Interviewer: The target is a Hedgehog/Intein (Hint) domain-containing protein from Aliidongia, possibly just one domain of it: MVVLATVDGNDLTWIAADRSLIVTRHGRIIRFTSGDIDVVTAPGSTDPVADGAVAAGDCMRLLDFPKAQLFSVPAQSTLAATGQARVTLLHGEITTRSFTETGISHPLAWEFENHFYLDAETKRVWQSNQNVTPQLPPIKIRVLRPYSGDIA

The starting binder is an antibody Fv, numbered sequentially along each chain: VH: DVQLVESGGGLVQPGGSRKLSCAASGFTFSDNFMHWVRQAPEMGLEWVAYISKKGLVKYYGDTVKGRFTISRDNPKNTLFLQMTSLRSEDTAMYYCARIESYDLEPGKGFDYWGQGTSVTVSS VL: NIMLTQSPSSLAVSAGERVTMSCKSTQSLSQGYDGKSFLAWYQQKPGQSPKLLIYWASTRASGVPDRFTGSGSGTDFTLTINSVQPEDLAVYYCHQNYQVPTFGGGTKLEIK

Folding the sequences together gives this model.
Amino acid sequence: MVVLATVDGNDLTWIAADRSLIVTRHGRIIRFTSGDIDVVTAPGSTDPVADGAVAAGDCMRLLDFPKAQLFSVPAQSTLAATGQARVTLLHGEITTRSFTETGISHPLAWEFENHFYLDAETKRVWQSNQNVTPQLPPIKIRVLRPYSGDIA
Amino acid sequence: DVQLVESGGGLVQPGGSRKLSCAASGFTFSDNFMHWVRQAPEMGLEWVAYISKKGLVKYYGDTVKGRFTISRDNPKNTLFLQMTSLRSEDTAMYYCARIESYDLEPGKGFDYWGQGTSVTVSS
Amino acid sequence: NIMLTQSPSSLAVSAGERVTMSCKSTQSLSQGYDGKSFLAWYQQKPGQSPKLLIYWASTRASGVPDRFTGSGSGTDFTLTINSVQPEDLAVYYCHQNYQVPTFGGGTKLEIK
Repeated sequence: MVVLATVDGNDLTWIAADRSLIVTRHGRIIRFTSGDIDVVTAPGSTDPVADGAVAAGDCMRLLDFPKAQLFSVPAQSTLAATGQARVTLLHGEITTRSFTETGISHPLAWEFENHFYLDAETKRVWQSNQNVTPQLPPIKIRVLRPYSGDIA
Repeated sequence: DVQLVESGGGLVQPGGSRKLSCAASGFTFSDNFMHWVRQAPEMGLEWVAYISKKGLVKYYGDTVKGRFTISRDNPKNTLFLQMTSLRSEDTAMYYCARIESYDLEPGKGFDYWGQGTSVTVSS
Repeated sequence: NIMLTQSPSSLAVSAGERVTMSCKSTQSLSQGYDGKSFLAWYQQKPGQSPKLLIYWASTRASGVPDRFTGSGSGTDFTLTINSVQPEDLAVYYCHQNYQVPTFGGGTKLEIK
């Protein structure tokens, strides 16, 4: 379980009890730090999820792994709409639009499948299952208490 | 000892079909992306296709896209290439090959190649 | 897709001479100023399957003699054989795995 620690524009920083750190931008994990693992989305990425503009189409993210001294490693992926799903919030259920992202990093021989569940009206990501590094299983995120502040 | 053994080649008429196989041993097959590479007589190497570890991702070279299908049977340590609508320019030696990688160590290159299986497309 | 152009297409040298050959890509194969270049070199002797010589632009594969040296970054790469031996008669290919894999057209090395 993680708690919201800081807000910087659209970047939300979440901290776990073990000092693991997750930064999200519009629901995309853009940084994950835990123990010896550190992965960061680098500048120059094309990422509809991080841009808050999720639609079917292609993504090209560049990933930095500073502790492994790997920088701007490409991850190509494709987003596809995959129907509807109901998500349980603290105050009830809502119907979400489901998106599946299938991707690959050629240099790392790493394939991944991510899932995003978006509010049909606001496009907020309420639930996701995201692969951030070959070193870990997917990270599951479920928003139980929506952040209601104005994100400029 | 890593071994890759291709089979299923031979003579085929234009427009015909053929399925190549590659039997793998000496490594964990399901932990590796697998590739097909071909070489026409007296010509250079041409990458044909690859398939990811779980088969979620498949990529094809432009000259074969829409006609060839790569697949794998991980329990049987076997890679396949289904070829259809064969043309004379598909005449080549077909190799299966792998690129070894771990977690964050990037792939080195094709460190193991099979001996190849020959496909001849002739009327 | 990323295209690789090798030059020259062929060359002939005497044993003991230094040889260089070029591989140029249409896009950078390096990541940042400290990133790896995802380019490999292969040797194919007559009648044989290709053999990996160099990976990550400059790292020799296991068992490859010191006379083989890879260099370059970004879009421009070079394979150098510092003192060519008779057994180096082969075609040499470059290959990228930065994106969907592609090979260069090859450089044929003849001795004498």

How does it sit?

Designer: All the structures and binding effects here are computed, not measured. Heavy CDR-H2 hydrogen-bonds to target Glu111 and His106, while heavy Phe33 rests on target Ile104 and Ala109. In CDR-H3, heavy Leu104 nestles among target Phe65, Ala68, Pro134 and Gln135. The light chain covers target Phe71, Ser72, Pro74 and Pro107.

Interviewer: Are heavy Gly55Asp, heavy Glu105Asp and light Tyr33Thr expected to increase affinity?

Designer: Yes, an increase is expected, and this becomes the template. None of the new side chains makes a firm contact. However, heavy Leu56 gains target Thr102 and Phe112, and light Asn97 gains target His106 as heavy Tyr59 loses it. The benefit may be indirect, and no single edit can claim it.

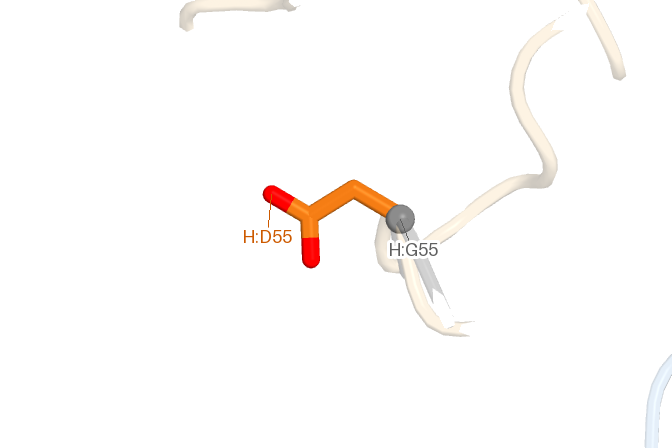
Heavy Gly55Asp, old residue gray and new orange, with no target residue (blue in these close-ups) near enough to draw. In every panel, a dashed line is a polar contact in that particular model; the text follows the consensus of the predictions, so the two can differ.

Interviewer: After heavy Ser52Arg, Val57Leu and Leu104Ser, does it bind more or less avidly?

Designer: Far less avidly, the prediction suggests, and no reliable pose emerges. Heavy Ser52 hydrogen-bonds to target Glu111, where arginine may be too bulky despite its complementary charge. Serine at heavy 104 would give up much of leucine's nonpolar surface. Heavy Val57 only grazes the target, but the blame can't be divided.

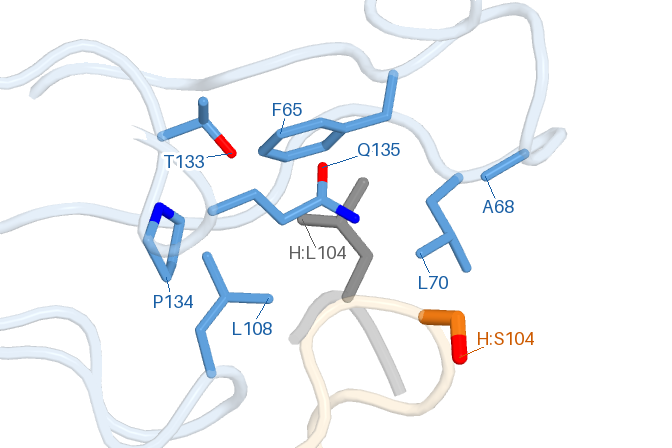
Heavy Leu104Ser with target Phe65, Ala68, Pro134 and Gln135.

Interviewer: Do heavy Pro106Ala and light Gln31Leu weaken or strengthen binding?

Designer: They are predicted to weaken it. Heavy Pro106 lies against target Leu70 and Leu108, whereas alanine only skims the surface. Light 31 shifts from target Ser72 to Val73, and light Asn97 loses its hydrogen bond to the target His106 backbone. Proline's ring may both fill space and brace the loop.

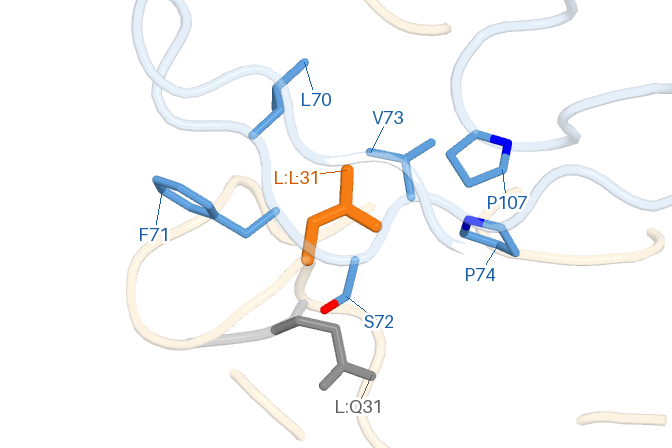
Light Gln31Leu with target Ser72 and Val73, the old binder overlaid on the new pose.

Interviewer: Briefly: light Gln31Thr and binding?

Designer: No effect is predicted, so the template stays. Threonine keeps target Ser72, adds Val73 and hydrogen-bonds to the Phe71 backbone, while light Asn97 loses its packing on target His106. These changes may cancel.

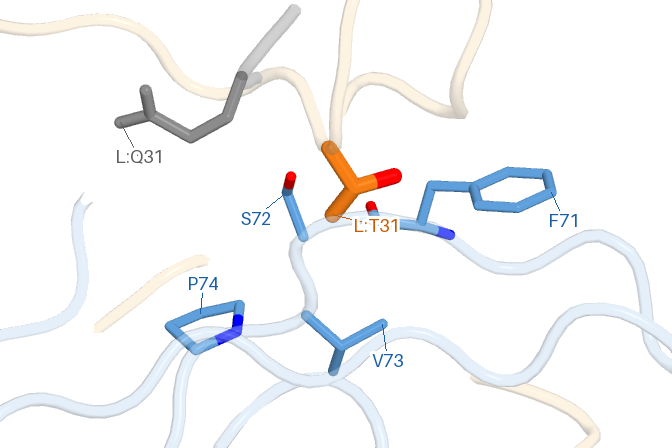
Light Gln31Thr with target Phe71, Ser72 and Val73, the old binder overlaid on the new pose.

Interviewer: Does the light Gly35Met variant outperform the template?

Designer: No, their predicted binding is alike, and the edit is dropped. Methionine reaches target Phe71, where glycine has no lasting contact. Holding a flexible side chain there may cost as much as it gains.

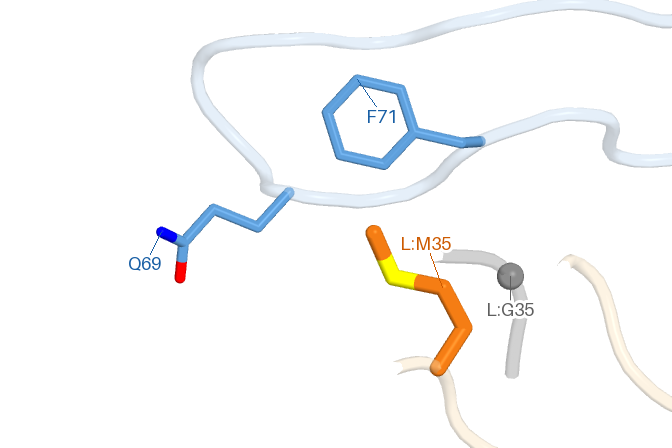
Light Gly35Met with target Gln69 and Phe71.

Interviewer: Is light Phe38Tyr expected to increase affinity?

Designer: Yes, an increase is expected, and it joins the template. Both rings sit against target Pro107, a good partner for an aromatic face. Heavy Pro106 now meets that proline too, and light Gln99 reaches target Gln76, though heavy Phe33 loses target Trp110. The hydroxyl shows no hydrogen bond to the target, so it may help by settling the neighboring loops.

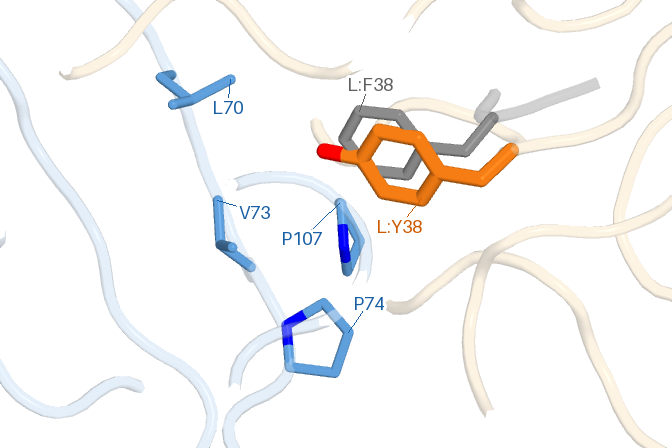
Light Phe38Tyr with target Leu70, Val73, Pro74 and Pro107.

Interviewer: After light Asn97Tyr and Gln99Ser, is binding more or less avid?

Designer: Less avid, by the prediction. Light Asn97 touches target His106 and hydrogen-bonds to its backbone; tyrosine merely brushes it. Heavy Pro106 also loses target Pro107. Light Ser99 makes a hydrogen bond to target Gln76, so I suspect the loss of asparagine's compact amide.

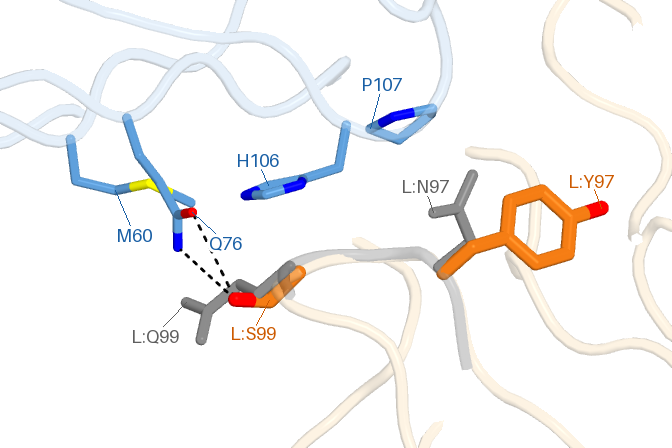
Light Asn97Tyr and Gln99Ser with target Gln76, His106 and Pro107.

Interviewer: Do light Tyr98Gln and Gln99Phe weaken or strengthen binding?

Designer: Neither; predicted binding is steady, and so is the template. Light Tyr98 covers target Met60 and Pro74. Glutamine largely lets go, but light Phe99 takes over both and retains target Gln76. That nonpolar patch seems to accept a ring from either position.

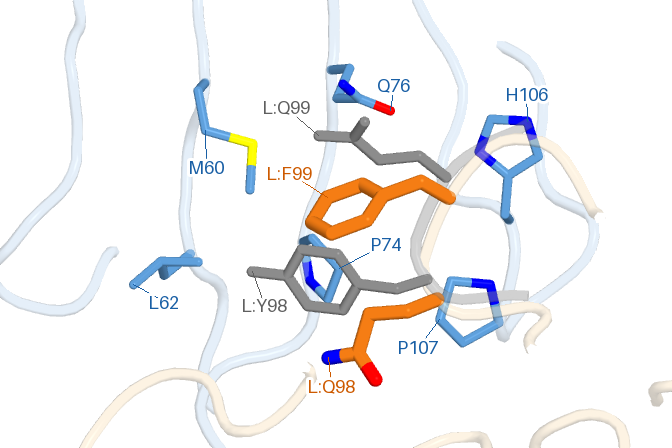
Light Tyr98Gln and Gln99Phe with target Met60, Pro74 and Gln76.

Interviewer: Briefly: light Val100Glu and binding?

Designer: No predicted effect, so valine stays. Glutamate lies against target His106, which valine hardly reaches, but forms no hydrogen bond that might repay shielding its charge from water.

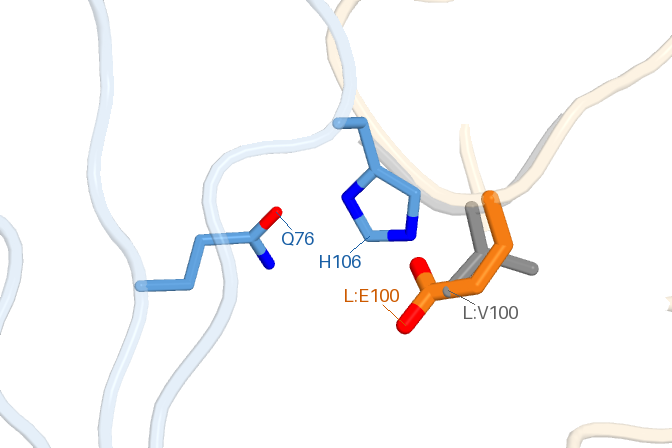
Light Val100Glu with target Gln76 and His106.

Interviewer: Does the variant with heavy Val57Ile, light Asn97His and light Val100Ile outperform the template?

Designer: No, it is predicted to underperform. Heavy Ile57 gains packing on target Thr102 and Glu111, and light 100 stays marginal. Light His97 contacts target Pro107 but forfeits the hydrogen bond to the His106 backbone. That loss is again a plausible cause, though it isn't isolated.

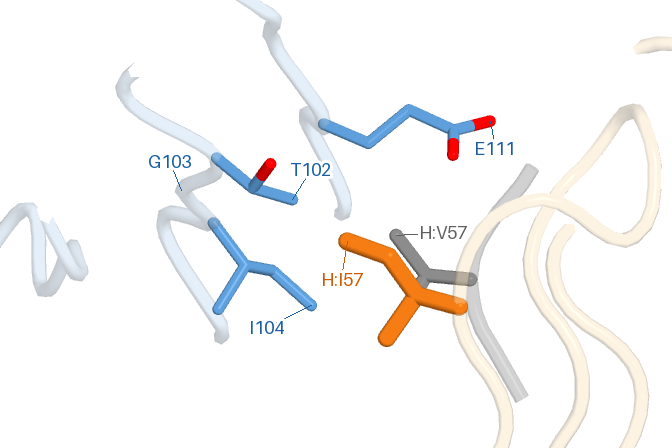
Heavy Val57Ile with target Thr102, Ile104 and Glu111.

Interviewer: Are heavy Leu104Ile and light Tyr98Arg expected to increase affinity?

Designer: No; a decrease is expected. Isoleucine, branching nearer the backbone, keeps target Phe65, Pro134 and Gln135 but misses Ala68. Arginine keeps target Pro74 and hydrogen-bonds to the Ser72 backbone, but leaves Met60. Heavy Pro106 also loses target Pro107 and Leu108. Gains elsewhere in the heavy chain apparently don't replace that nonpolar fit.

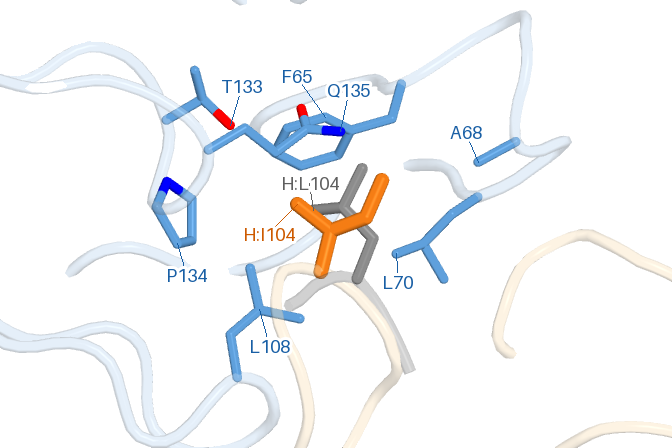
Heavy Leu104Ile with target Phe65, Ala68, Pro134 and Gln135.

Interviewer: After light Tyr38Arg, does it bind more or less avidly?

Designer: Far less avidly, it is predicted. Arginine abandons target Pro107 and just grazes Leu70. CDR-H3 loosens too: heavy Ser101 loses its hydrogen bond to the target Leu108 backbone, heavy Leu104 loses target Ala68, and heavy Pro106 loses target Leu70. As the only edit, it suggests the ring supports CDR-H3 in a way a flexible, charged side chain cannot.

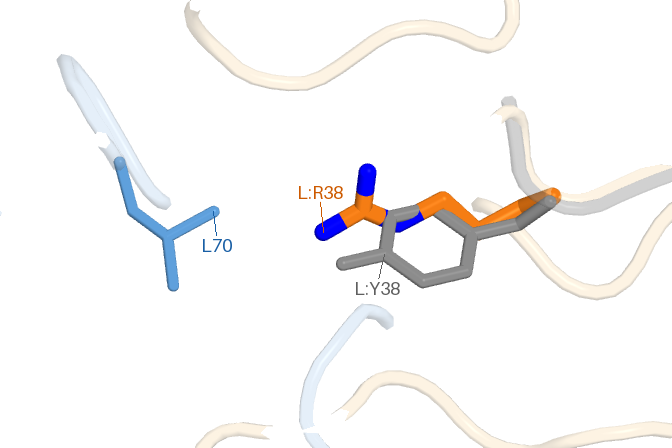
Light Tyr38Arg with target Leu70, the old binder overlaid on the new pose.

Interviewer: Do heavy Ser52Leu, heavy Lys53Arg and light Tyr38Phe weaken or strengthen binding?

Designer: They weaken predicted binding greatly. Heavy Leu52 touches target Ile104 and Glu111 but cannot make serine's hydrogen bond. Heavy 53 trades its backbone bond with target Glu111 for a bond to the Ala109 backbone. Light Phe38 keeps target Pro107 but undoes an earlier gain, and light Asn97 loses its bond to target His106. A disturbed grip on Glu111 probably contributes.

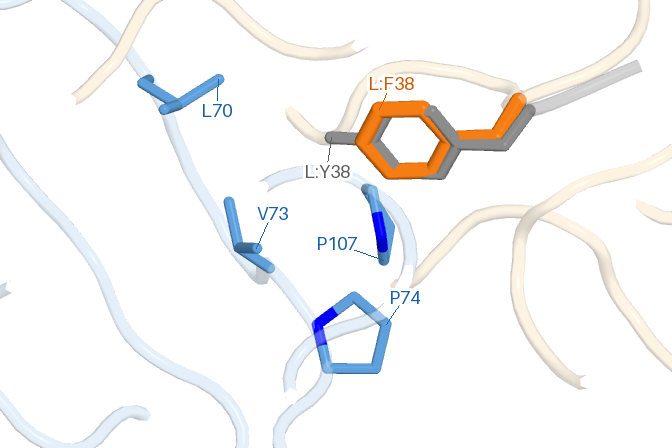
Light Tyr38Phe with target Leu70, Val73, Pro74 and Pro107.

Interviewer: Briefly: heavy Phe33Met with light Gln99Ser, and binding?

Designer: The pair improves predicted binding and enters the template. Methionine keeps target Ile104 and Ala109, while serine largely withdraws from target Gln76. Heavy Lys53 gains packing on target Ala109, and heavy Lys54 on target Glu111. Pliable methionine may let CDR-H2 settle closer, though neither edit appears alone.

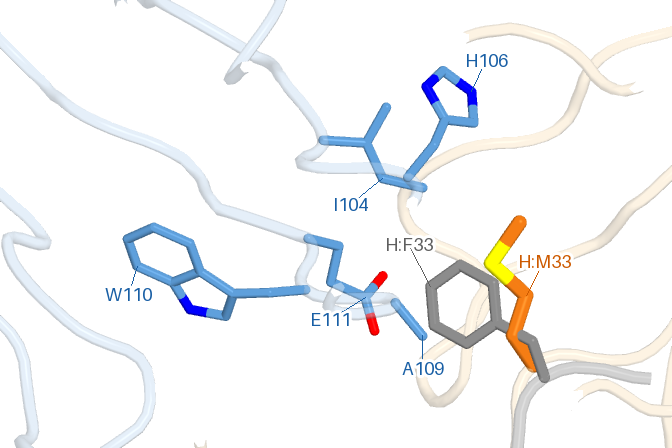
Heavy Phe33Met with target Ile104, Ala109 and Glu111.

Interviewer: Does the variant with heavy Lys53Asp, light Asn97Leu and light Tyr98Pro outperform the template?

Designer: No, it is predicted to underperform badly, with no trustworthy pose, so I can only reason from the template. Aspartate would put negative charge near target Glu111 and could lose lysine's bond to the Ala109 backbone. Leucine lacks asparagine's amide for bonding to target His106, and proline would remove the ring covering target Met60 and Pro74.

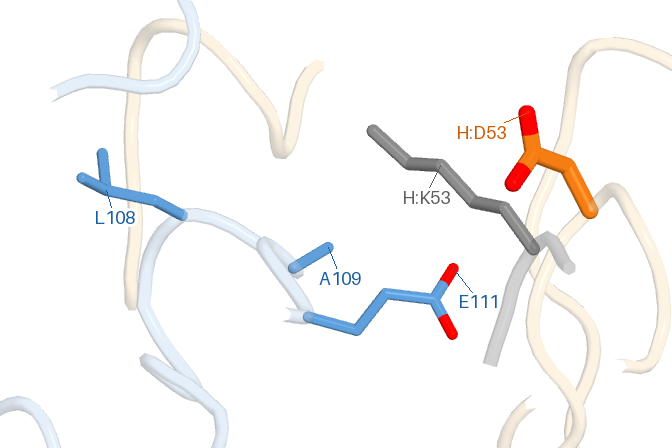
Heavy Lys53Asp with target Leu108, Ala109 and Glu111, the variant overlaid on the template's pose.

Interviewer: Which design comes out best?

Designer: The one carrying heavy Phe33Met, Gly55Asp and Glu105Asp with light Tyr33Thr, Phe38Tyr and Gln99Ser. Its predicted binding is far better than the start's, and its modelled interface is confident. Its sequence is: VH: DVQLVESGGGLVQPGGSRKLSCAASGFTFSDNMMHWVRQAPEMGLEWVAYISKKDLVKYYGDTVKGRFTISRDNPKNTLFLQMTSLRSEDTAMYYCARIESYDLDPGKGFDYWGQGTSVTVSS VL: NIMLTQSPSSLAVSAGERVTMSCKSTQSLSQGTDGKSYLAWYQQKPGQSPKLLIYWASTRASGVPDRFTGSGSGTDFTLTINSVQPEDLAVYYCHQNYSVPTFGGGTKLEIK

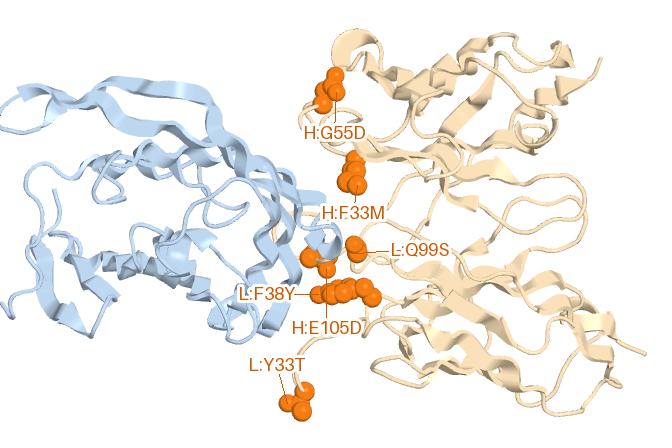
The final complex, target pale blue and binder pale orange, with side chains changed from the start as orange spheres.

Interviewer: What does this target want from a binder?

Designer: The predictions favor hydrogen bonds to target Glu111 from a small heavy Ser52 and the surrounding backbone, with heavy Lys53 and Met33 against target Ala109. They favor a compact amide at light 97 for the target His106 backbone, while heavy Tyr50 also holds that histidine.

On the nonpolar side, they favor heavy Leu104 among target Phe65, Ala68, Pro134 and Gln135, heavy Pro106 against target Leu70 and Leu108, and a ring at light 98 or 99 over target Met60 and Pro74. The clearest single-edit evidence is at light 38, facing target Pro107, where tyrosine leads phenylalanine and arginine falls far behind.

They argue against bulk at heavy 52, replacing light Asn97 and trimming the CDR-H3 contacts, though those lessons come from combined edits. Extra contacts at light 31, 35 or 100 bring no predicted gain by themselves.